Q: What is the target, and where does the binder sit?

A: It is a MerR family transcriptional regulator from Gammaproteobacteria, possibly just one domain of it. The binder, an antibody Fv, sits on a mostly helical patch that mixes arginines with acidic and hydrophobic residues. All structures here are modeled, and every verdict on binding is computed from them rather than measured.

Q: These are the starting sequences.

Target: MSEQRPPIEAIDVEEPEALTLYQVCSILELRTEVVCEWVAEGVVQPSGKRLGEWRFAPGQIVRARRARRLQRDLELNTESLPLVLDLLGELEQLRARLRLFEKRFLE

Binder: VH: EVQLQQSGAELVRPGASVKLSCTASGFTISDYLIHWVKQRPEQGLEWIGRIIPLNGKTRYAPKFQDKATITADTSSNTAYLQLSSLTSEDTAVYYCTRFPTDYGPLEDYWGQGTTLTVSS VL: DIQMTQTTSSLSASLGDRVTISCRASQDIFDELNWYQQKPDGTVKLLIYYASNLYSGVPSRFSGSGSGTDYSLTISNLEQEDIATYFCQQDDSYPFTFGGGTKLEIK

Backbone model:
Amino acid sequence: MSEQRPPIEAIDVEEPEALTLYQVCSILELRTEVVCEWVAEGVVQPSGKRLGEWRFAPGQIVRARRARRLQRDLELNTESLPLVLDLLGELEQLRARLRLFEKRFLE
Amino acid sequence: EVQLQQSGAELVRPGASVKLSCTASGFTISDYLIHWVKQRPEQGLEWIGRIIPLNGKTRYAPKFQDKATITADTSSNTAYLQLSSLTSEDTAVYYCTRFPTDYGPLEDYWGQGTTLTVSS
Amino acid sequence: DIQMTQTTSSLSASLGDRVTISCRASQDIFDELNWYQQKPDGTVKLLIYYASNLYSGVPSRFSGSGSGTDYSLTISNLEQEDIATYFCQQDDSYPFTFGGGTKLEIK
Repeated sequence: MSEQRPPIEAIDVEEPEALTLYQVCSILELRTEVVCEWVAEGVVQPSGKRLGEWRFAPGQIVRARRARRLQRDLELNTESLPLVLDLLGELEQLRARLRLFEKRFLE
Repeated sequence: EVQLQQSGAELVRPGASVKLSCTASGFTISDYLIHWVKQRPEQGLEWIGRIIPLNGKTRYAPKFQDKATITADTSSNTAYLQLSSLTSEDTAVYYCTRFPTDYGPLEDYWGQGTTLTVSS
Repeated sequence: DIQMTQTTSSLSASLGDRVTISCRASQDIFDELNWYQQKPDGTVKLLIYYASNLYSGVPSRFSGSGSGTDYSLTISNLEQEDIATYFCQQDDSYPFTFGGGTKLEIK
């Protein structure tokens, strides 16, 4: 079983900071309305109560990048994104457990 | 075995149109995205666009928006690239490909390429 | 559009050498970088995906590294079959873009 993408921790060279809505929109080249819809639908979950106070932690930035790629490649509606993202996350966890098991018992 | 088999070389006149084909064997194209890439010696590799064969939705690079039309026929497991209003700038090798993805089998396949020559 | 630059267009090396091919993106592409080998007959094959992951069936003498805007492909212990042109390609954003290629020759 091969992993298509390394864990985010493998590329953590610097201490990433939480980003504002504007920064997320700029980095992902998305309109504010899209990211707001994503928050409303649970695709991503910033801290903070209002748009100007929203801060997206590094894990939510990774999730947002993945959502953008999925929507680009599969043209999924926004309502489907949380389910697909969660399923991919579970697959990654299962693959990671399998690699640890194989390392201990099959290497 | 998995293959993307492309149609043969084309020699066409300026102003005409041409339709290149890319037939998959060993897999069903409606399960994947099919991309098209243009290669010229001085321009290198250029992404033309892609299609989702299941529903026919396409995306194109801006420079190919008015030049290229990508279609697919799932019953024949074939994707197509149509190029219109041909000029000498369209002389190139054209590839169809499945690029690697993070949500399916990690597999990369390229067709053998189709040479298009536009000459008066 | 994200510009991908390979400043070295051709490279000569001896059998057994270690060569490094560089690729620079015009903006951060978050390791969404693939390396392809094109043989003289036109055959194109994936070598490295997500900047550093070795594709299945590719010899271990190939490796990828880098992050942000600067990426490299390294070929250790150069062999005759490695005569080819090598391209980097970003898949962070549409349109996908390629470096200009580096043609490797054995002297």

How are their residues named?

A: Heavy-chain residues carry H:, light-chain residues carry L:, and target residues have no prefix. Numbering is sequential along each chain. Each variant is built on the running best, initially the starting design, and compared with it.

Q: What does H:Y103->D do in CDR-H3?

A: It is expected to reduce affinity greatly. The tyrosine lies against L70, D73, L74 and L88 and hydrogen-bonds to D73, whereas the variant has no reliable pose. Aspartate probably suits this spot badly, covering little of the leucines and bringing negative charge near D73.

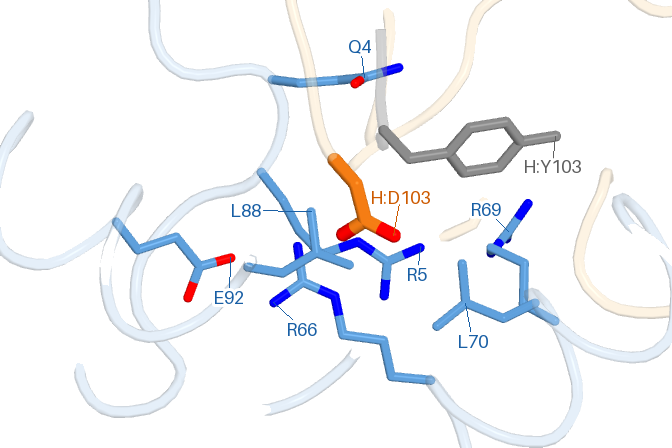
H:Y103->D laid onto the earlier pose near R66, L70 and L88, with the old side chain gray, the new one orange and target residues blue. Here and below, any dashes link polar atoms that lie close in one sampled model; a bond that most other predictions lack is treated as absent in the text.

Q: And H:T101->S, in the same loop?

A: Predicted binding is about the same, so the edit is not kept. Neither residue touches the target consistently. Elsewhere, the H:K57 salt bridge to E75 and the H:Y103 hydrogen bond to D73 disappear, which suggests that neither is essential.

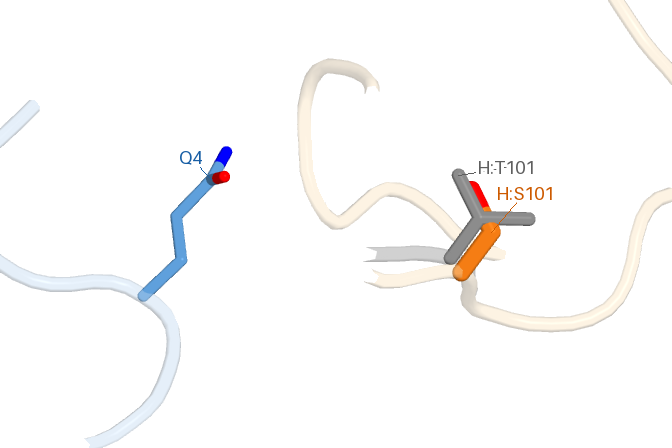
H:T101->S, shown with target Q4.

Q: How do H:L33->H, H:I52->F and L:F30->W fare together?

A: The variant is a far poorer predicted binder. Originally H:L33 rests on D73, H:I52 on L74 and E75, and L:F30 on I27 and R65. With larger rings at these positions, no dependable pose emerges. Crowding is plausible, but the blame cannot be assigned to one edit.

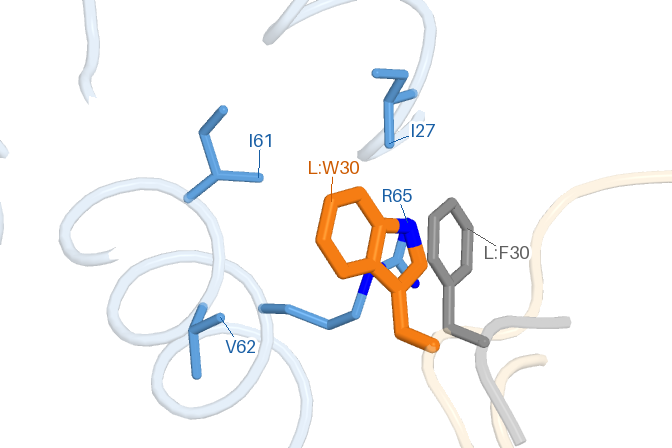
L:F30->W, with I27, I61, V62 and R65.

Q: What about H:L33->F alone, in CDR-H1?

A: The predicted effect is strongly negative. Leucine fits against D73, while phenylalanine leaves the complex without a convincing model. The space there may be too tight for a rigid ring.

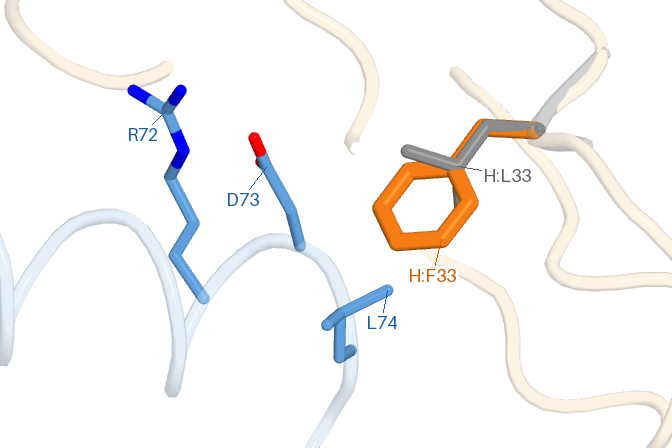
H:L33->F laid onto the earlier pose, with R72, D73 and L74.

Q: What happens with H:Y103->S?

A: It brings a large predicted loss, and the binder cannot be placed with confidence. Serine is uncharged, so repulsion from D73 cannot explain both substitutions here. Their likelier shared problem is losing the ring that covers L70, L74 and L88.

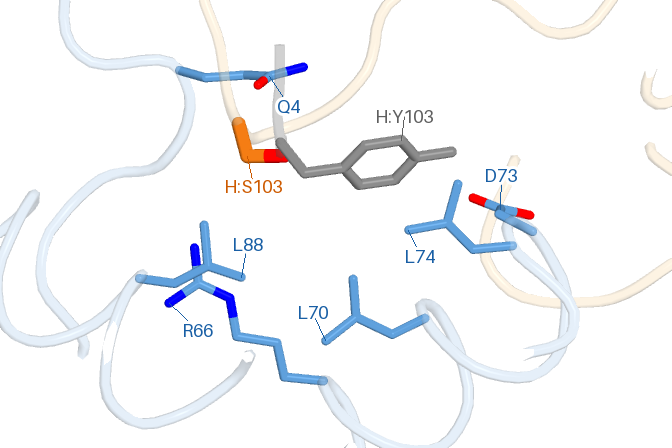
H:Y103->S laid onto the earlier pose, with L70, D73, L74 and L88.

Q: What does L:Y94->F change in CDR-L3?

A: The predicted effect is neutral, and tyrosine stays. Phenylalanine still lies against R72 but cannot hydrogen-bond to D73. Meanwhile H:R50 gains a bond to the D73 backbone, and H:K57 loses its salt bridge to E75. The hydroxyl appears dispensable.

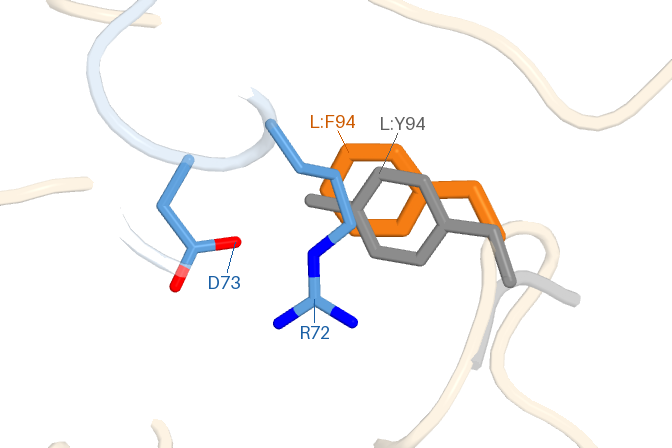
L:Y94->F, with R72 and D73.

Q: Next is H:R50->L, in CDR-H2.

A: This variant is far inferior by the score. The arginine hydrogen-bonds to the R72 backbone and forms a salt bridge with E75. Leucine can do neither, which probably explains why no reliable pose remains.

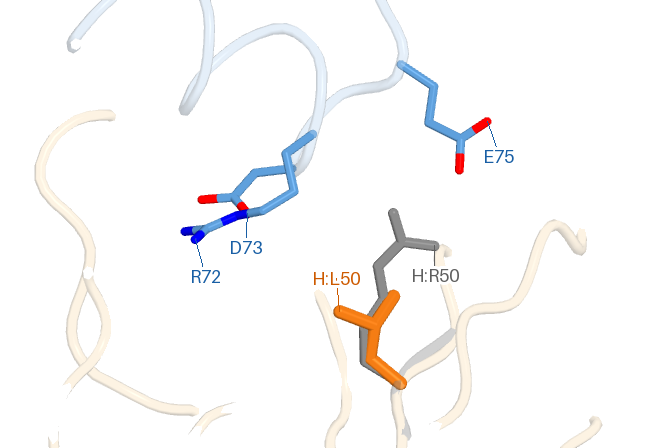
H:R50->L laid onto the earlier pose, with R72, D73 and E75.

Q: What comes of combining H:R59->F, L:E32->D and L:Y94->L?

A: They are expected to reduce affinity sharply, and the pose becomes uncertain. Beforehand, H:R59 only grazes R72 and E75, L:E32 pairs with R65 and R69, and L:Y94 meets R72 and D73. A shorter acid might miss the arginines, and leucine lacks a flat face for R72, but these effects are not separated.

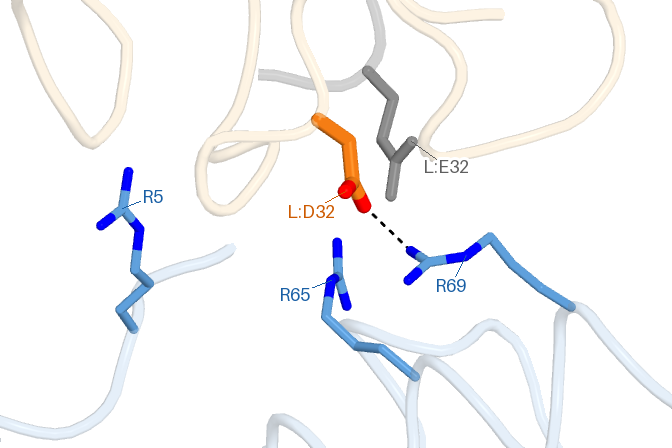
L:E32->D, with R5, R65 and R69.

Q: How does L:D92->F fare in CDR-L3?

A: It is a predicted gain and becomes the running best. Aspartate's salt bridges to R65 and R68 give way to a ring packed against L28, E29 and R68, while the backbone hydrogen bonds to R68 and R72 persist. L:E32 also settles against R65 and R69, though H:D102 loses its salt bridge to R66 and H:Y103 its bond to D73. Burying this surface seems worth more than the charge pairs, which compete with water.

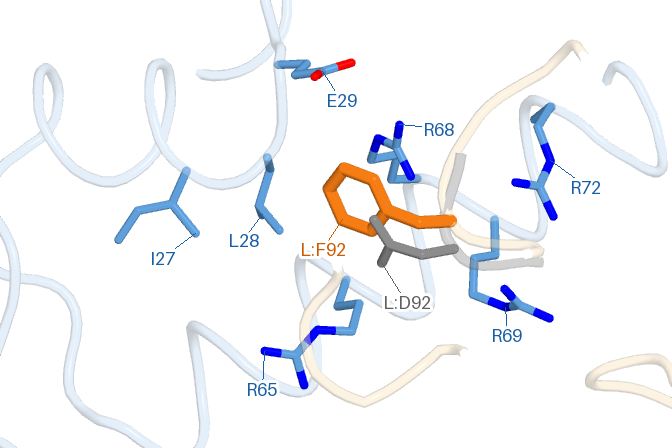
L:D92->F, with L28, E29, R65, R68 and R72.

Q: And next door, L:D91->N?

A: The predicted effect is negative. Asparagine keeps the backbone hydrogen bond to R72 but loses both the backbone bond and the salt bridge to R69. Packing of L:E32 on R65 and L:F92 on E29 also goes. New hydrogen bonds from H:Y103 to D73 and L:S93 to R68 do not compensate, so this charge probably matters.

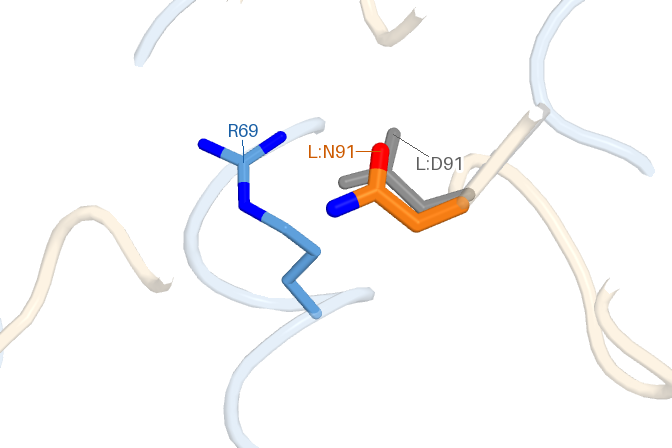
L:D91->N, with R69.

Q: What about H:I52->K, L:F30->Y and L:Y94->N together?

A: They make a poorer predicted binder. The lysine trades packing on L74 for a hydrogen bond to its backbone and adds a salt bridge to E75. L:Y30 keeps the contacts with I27 and R65, but L:N94 only brushes R72 and loses D73. The L:Q27 bond to E29 and L:E32 packing on R65 also vanish. Lost packing may outweigh the new polar contacts, though no edit is isolated.

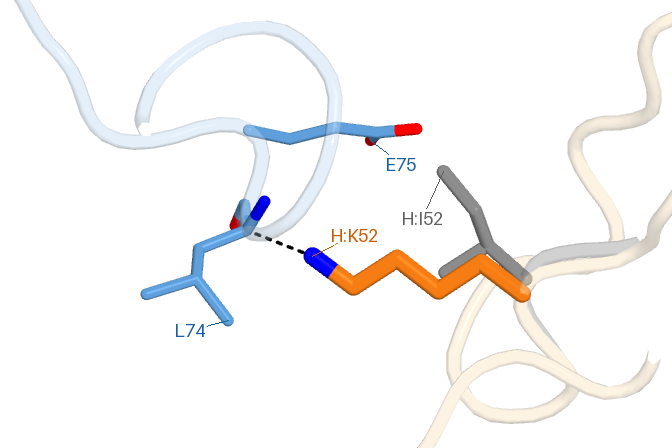
H:I52->K, with the old binder laid onto the new pose beside L74 and E75.

Q: And the combination of H:L33->I, L:D91->T and L:Y94->G?

A: The predicted loss is large, with no trustworthy pose. The edits reshape the side chain against D73, remove the acid paired with R69 and strip a ring from R72. Any of these could contribute.

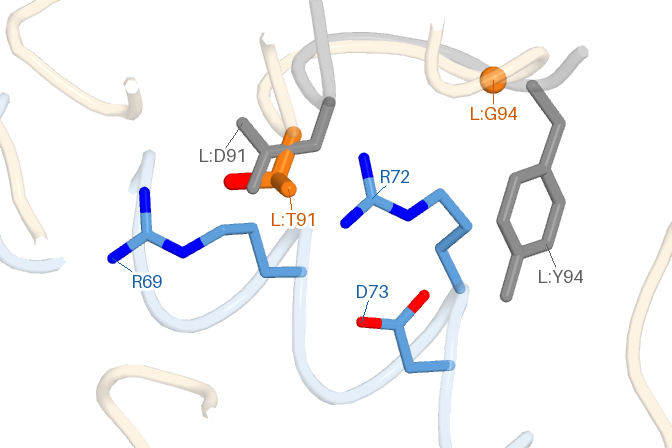
L:D91->T and L:Y94->G, with R69, R72 and D73.

Q: What does L:S93->N do in CDR-L3?

A: It ranks about level with the running best and is not adopted. Serine hardly reaches E29, R68 or R72, while the longer asparagine hydrogen-bonds to E29 and R68. Those bonds may simply replace similar ones to water.

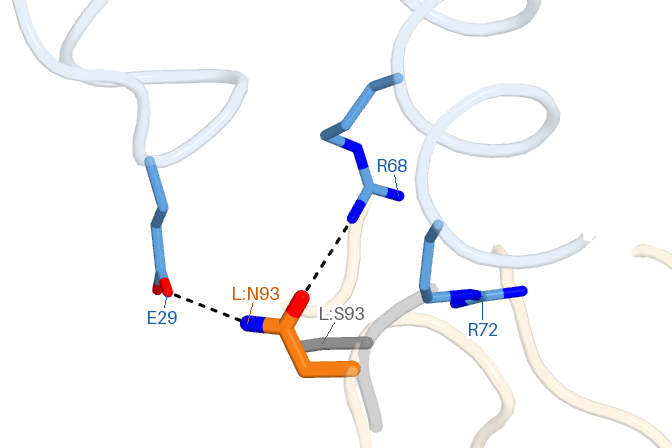
L:S93->N, with E29, R68 and R72.

Q: What is the effect of L:F92->L?

A: It is expected to reduce affinity. The backbone bonds to R68 and R72 survive, but packing on L28, E29 and R68 is lost, and new contacts of H:P105 with R95 and L:E32 with R68 do not offset that. Hydrophobicity alone seems insufficient without the ring's reach and flat shape.

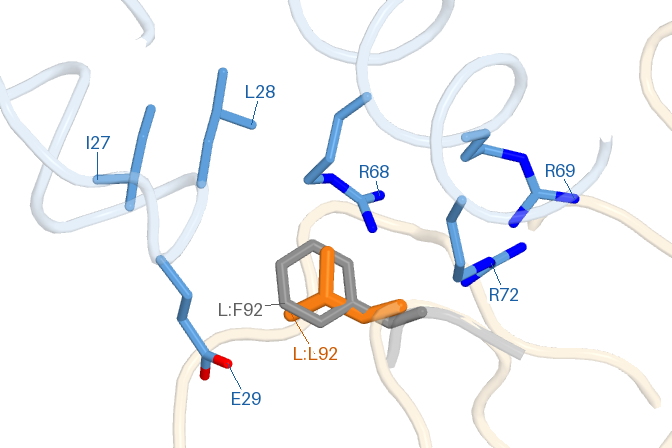
L:F92->L, with L28, E29, R68 and R72.

Q: How about H:R50->E?

A: By the score it is far inferior, and no credible pose forms. Glutamate cannot donate a hydrogen bond to the R72 backbone and would face the like charge of E75. Since neutral leucine also fares badly, losing arginine's interactions is probably the common cause.

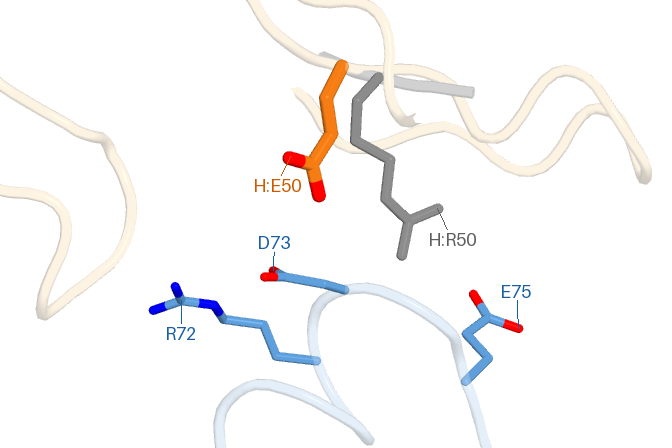
H:R50->E, with R72, D73 and E75.

Q: What happens with H:D31->Y, H:Y103->F and L:S93->N together?

A: The variant is a better predicted binder, and all three edits enter the running best. H:Y31, in CDR-H1, has no stable target contact, just like the aspartate. H:F103 covers L70, L74 and L88 as tyrosine does. L:N93 adds its bonds to E29 and R68, while L:F92 slips off L28. Since L:S93->N alone is neutral, the contacts leave the gain unexplained.

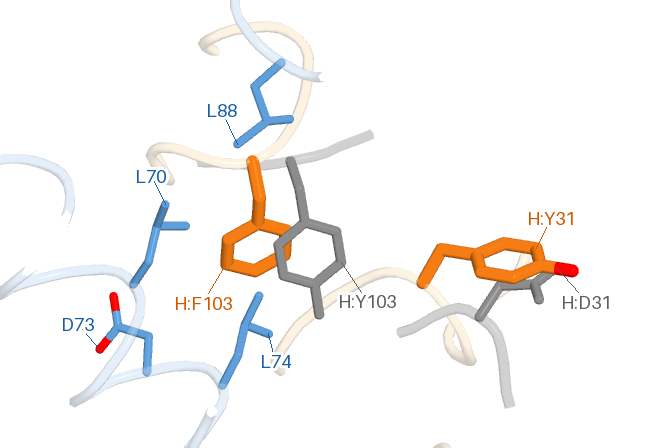
H:Y103->F and H:D31->Y, with L70, D73, L74 and L88.

Q: What does the reversal H:F103->Y show?

A: Predicted affinity is essentially unchanged, and phenylalanine stays. Either ring packs against L70, L74 and L88, so the hydroxyl seems unimportant. The preceding gain may therefore involve H:D31->Y or the combination, but that edit is never tested alone.

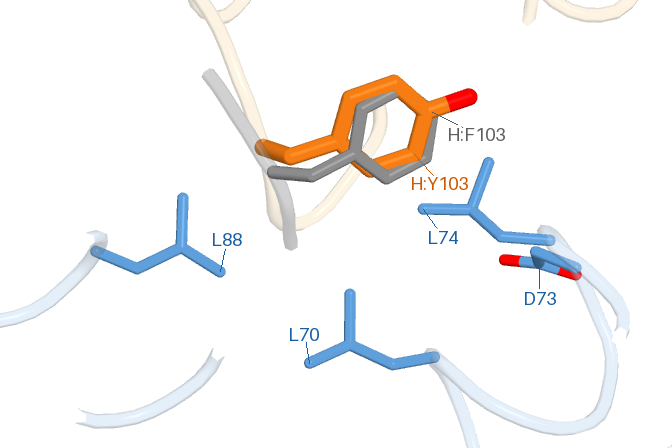
H:F103->Y, with L70, D73, L74 and L88.

Q: And L:F30->S, in CDR-L1?

A: It is expected to enhance affinity and becomes the running best. Phenylalanine rests against I27, whereas serine hydrogen-bonds to that residue's backbone. L:F92 regains L28, and H:D102 packs against L70. The small polar side chain may let the neighboring loops seat more closely.

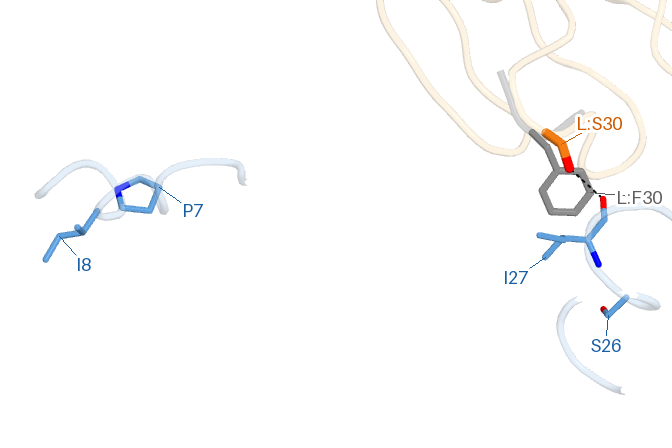
L:F30->S, with P7, I8, S26 and I27.

Q: Which design is best overall?

A: The one carrying H:D31->Y, H:Y103->F, L:F30->S, L:D92->F and L:S93->N. It is a far better predicted binder than the start, with a confidently modeled interface.

Its sequence is: VH: EVQLQQSGAELVRPGASVKLSCTASGFTISYYLIHWVKQRPEQGLEWIGRIIPLNGKTRYAPKFQDKATITADTSSNTAYLQLSSLTSEDTAVYYCTRFPTDFGPLEDYWGQGTTLTVSS VL: DIQMTQTTSSLSASLGDRVTISCRASQDISDELNWYQQKPDGTVKLLIYYASNLYSGVPSRFSGSGSGTDYSLTISNLEQEDIATYFCQQDFNYPFTFGGGTKLEIK

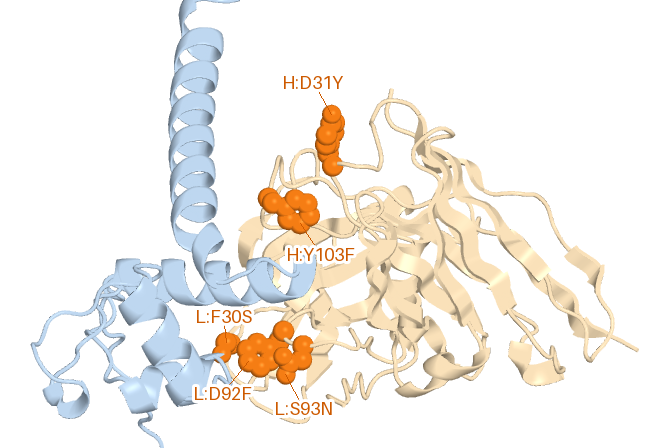
The whole final complex, with the target pale blue, the binder pale orange and side chains that differ from the start as orange spheres.

Q: So what does this target want from a binder?

A: The predictions favor aromatic rings at H:103, over L70, L74 and L88, and at L:92, against L28, E29 and R68. Tyrosine or phenylalanine serves at H:103, and likewise at L:94, which shares R72 with L:F96. They also favor specific charges: arginine at H:50 for E75 and the R72 backbone, and aspartate at L:91 for R69. At L:30, a small hydrogen-bonding serine is preferred to phenylalanine. H:L33, H:I52 and L:E32 stay in contact, and no variant that changes them is predicted to help.

The predictions argue against small polar residues at H:103, phenylalanine at H:33, leucine or glutamate at H:50, and neutralizing L:91. Nor does every arginine call for an acid: at L:92 a ring is favored over aspartate, and extra polar contacts alone do not guarantee a predicted gain.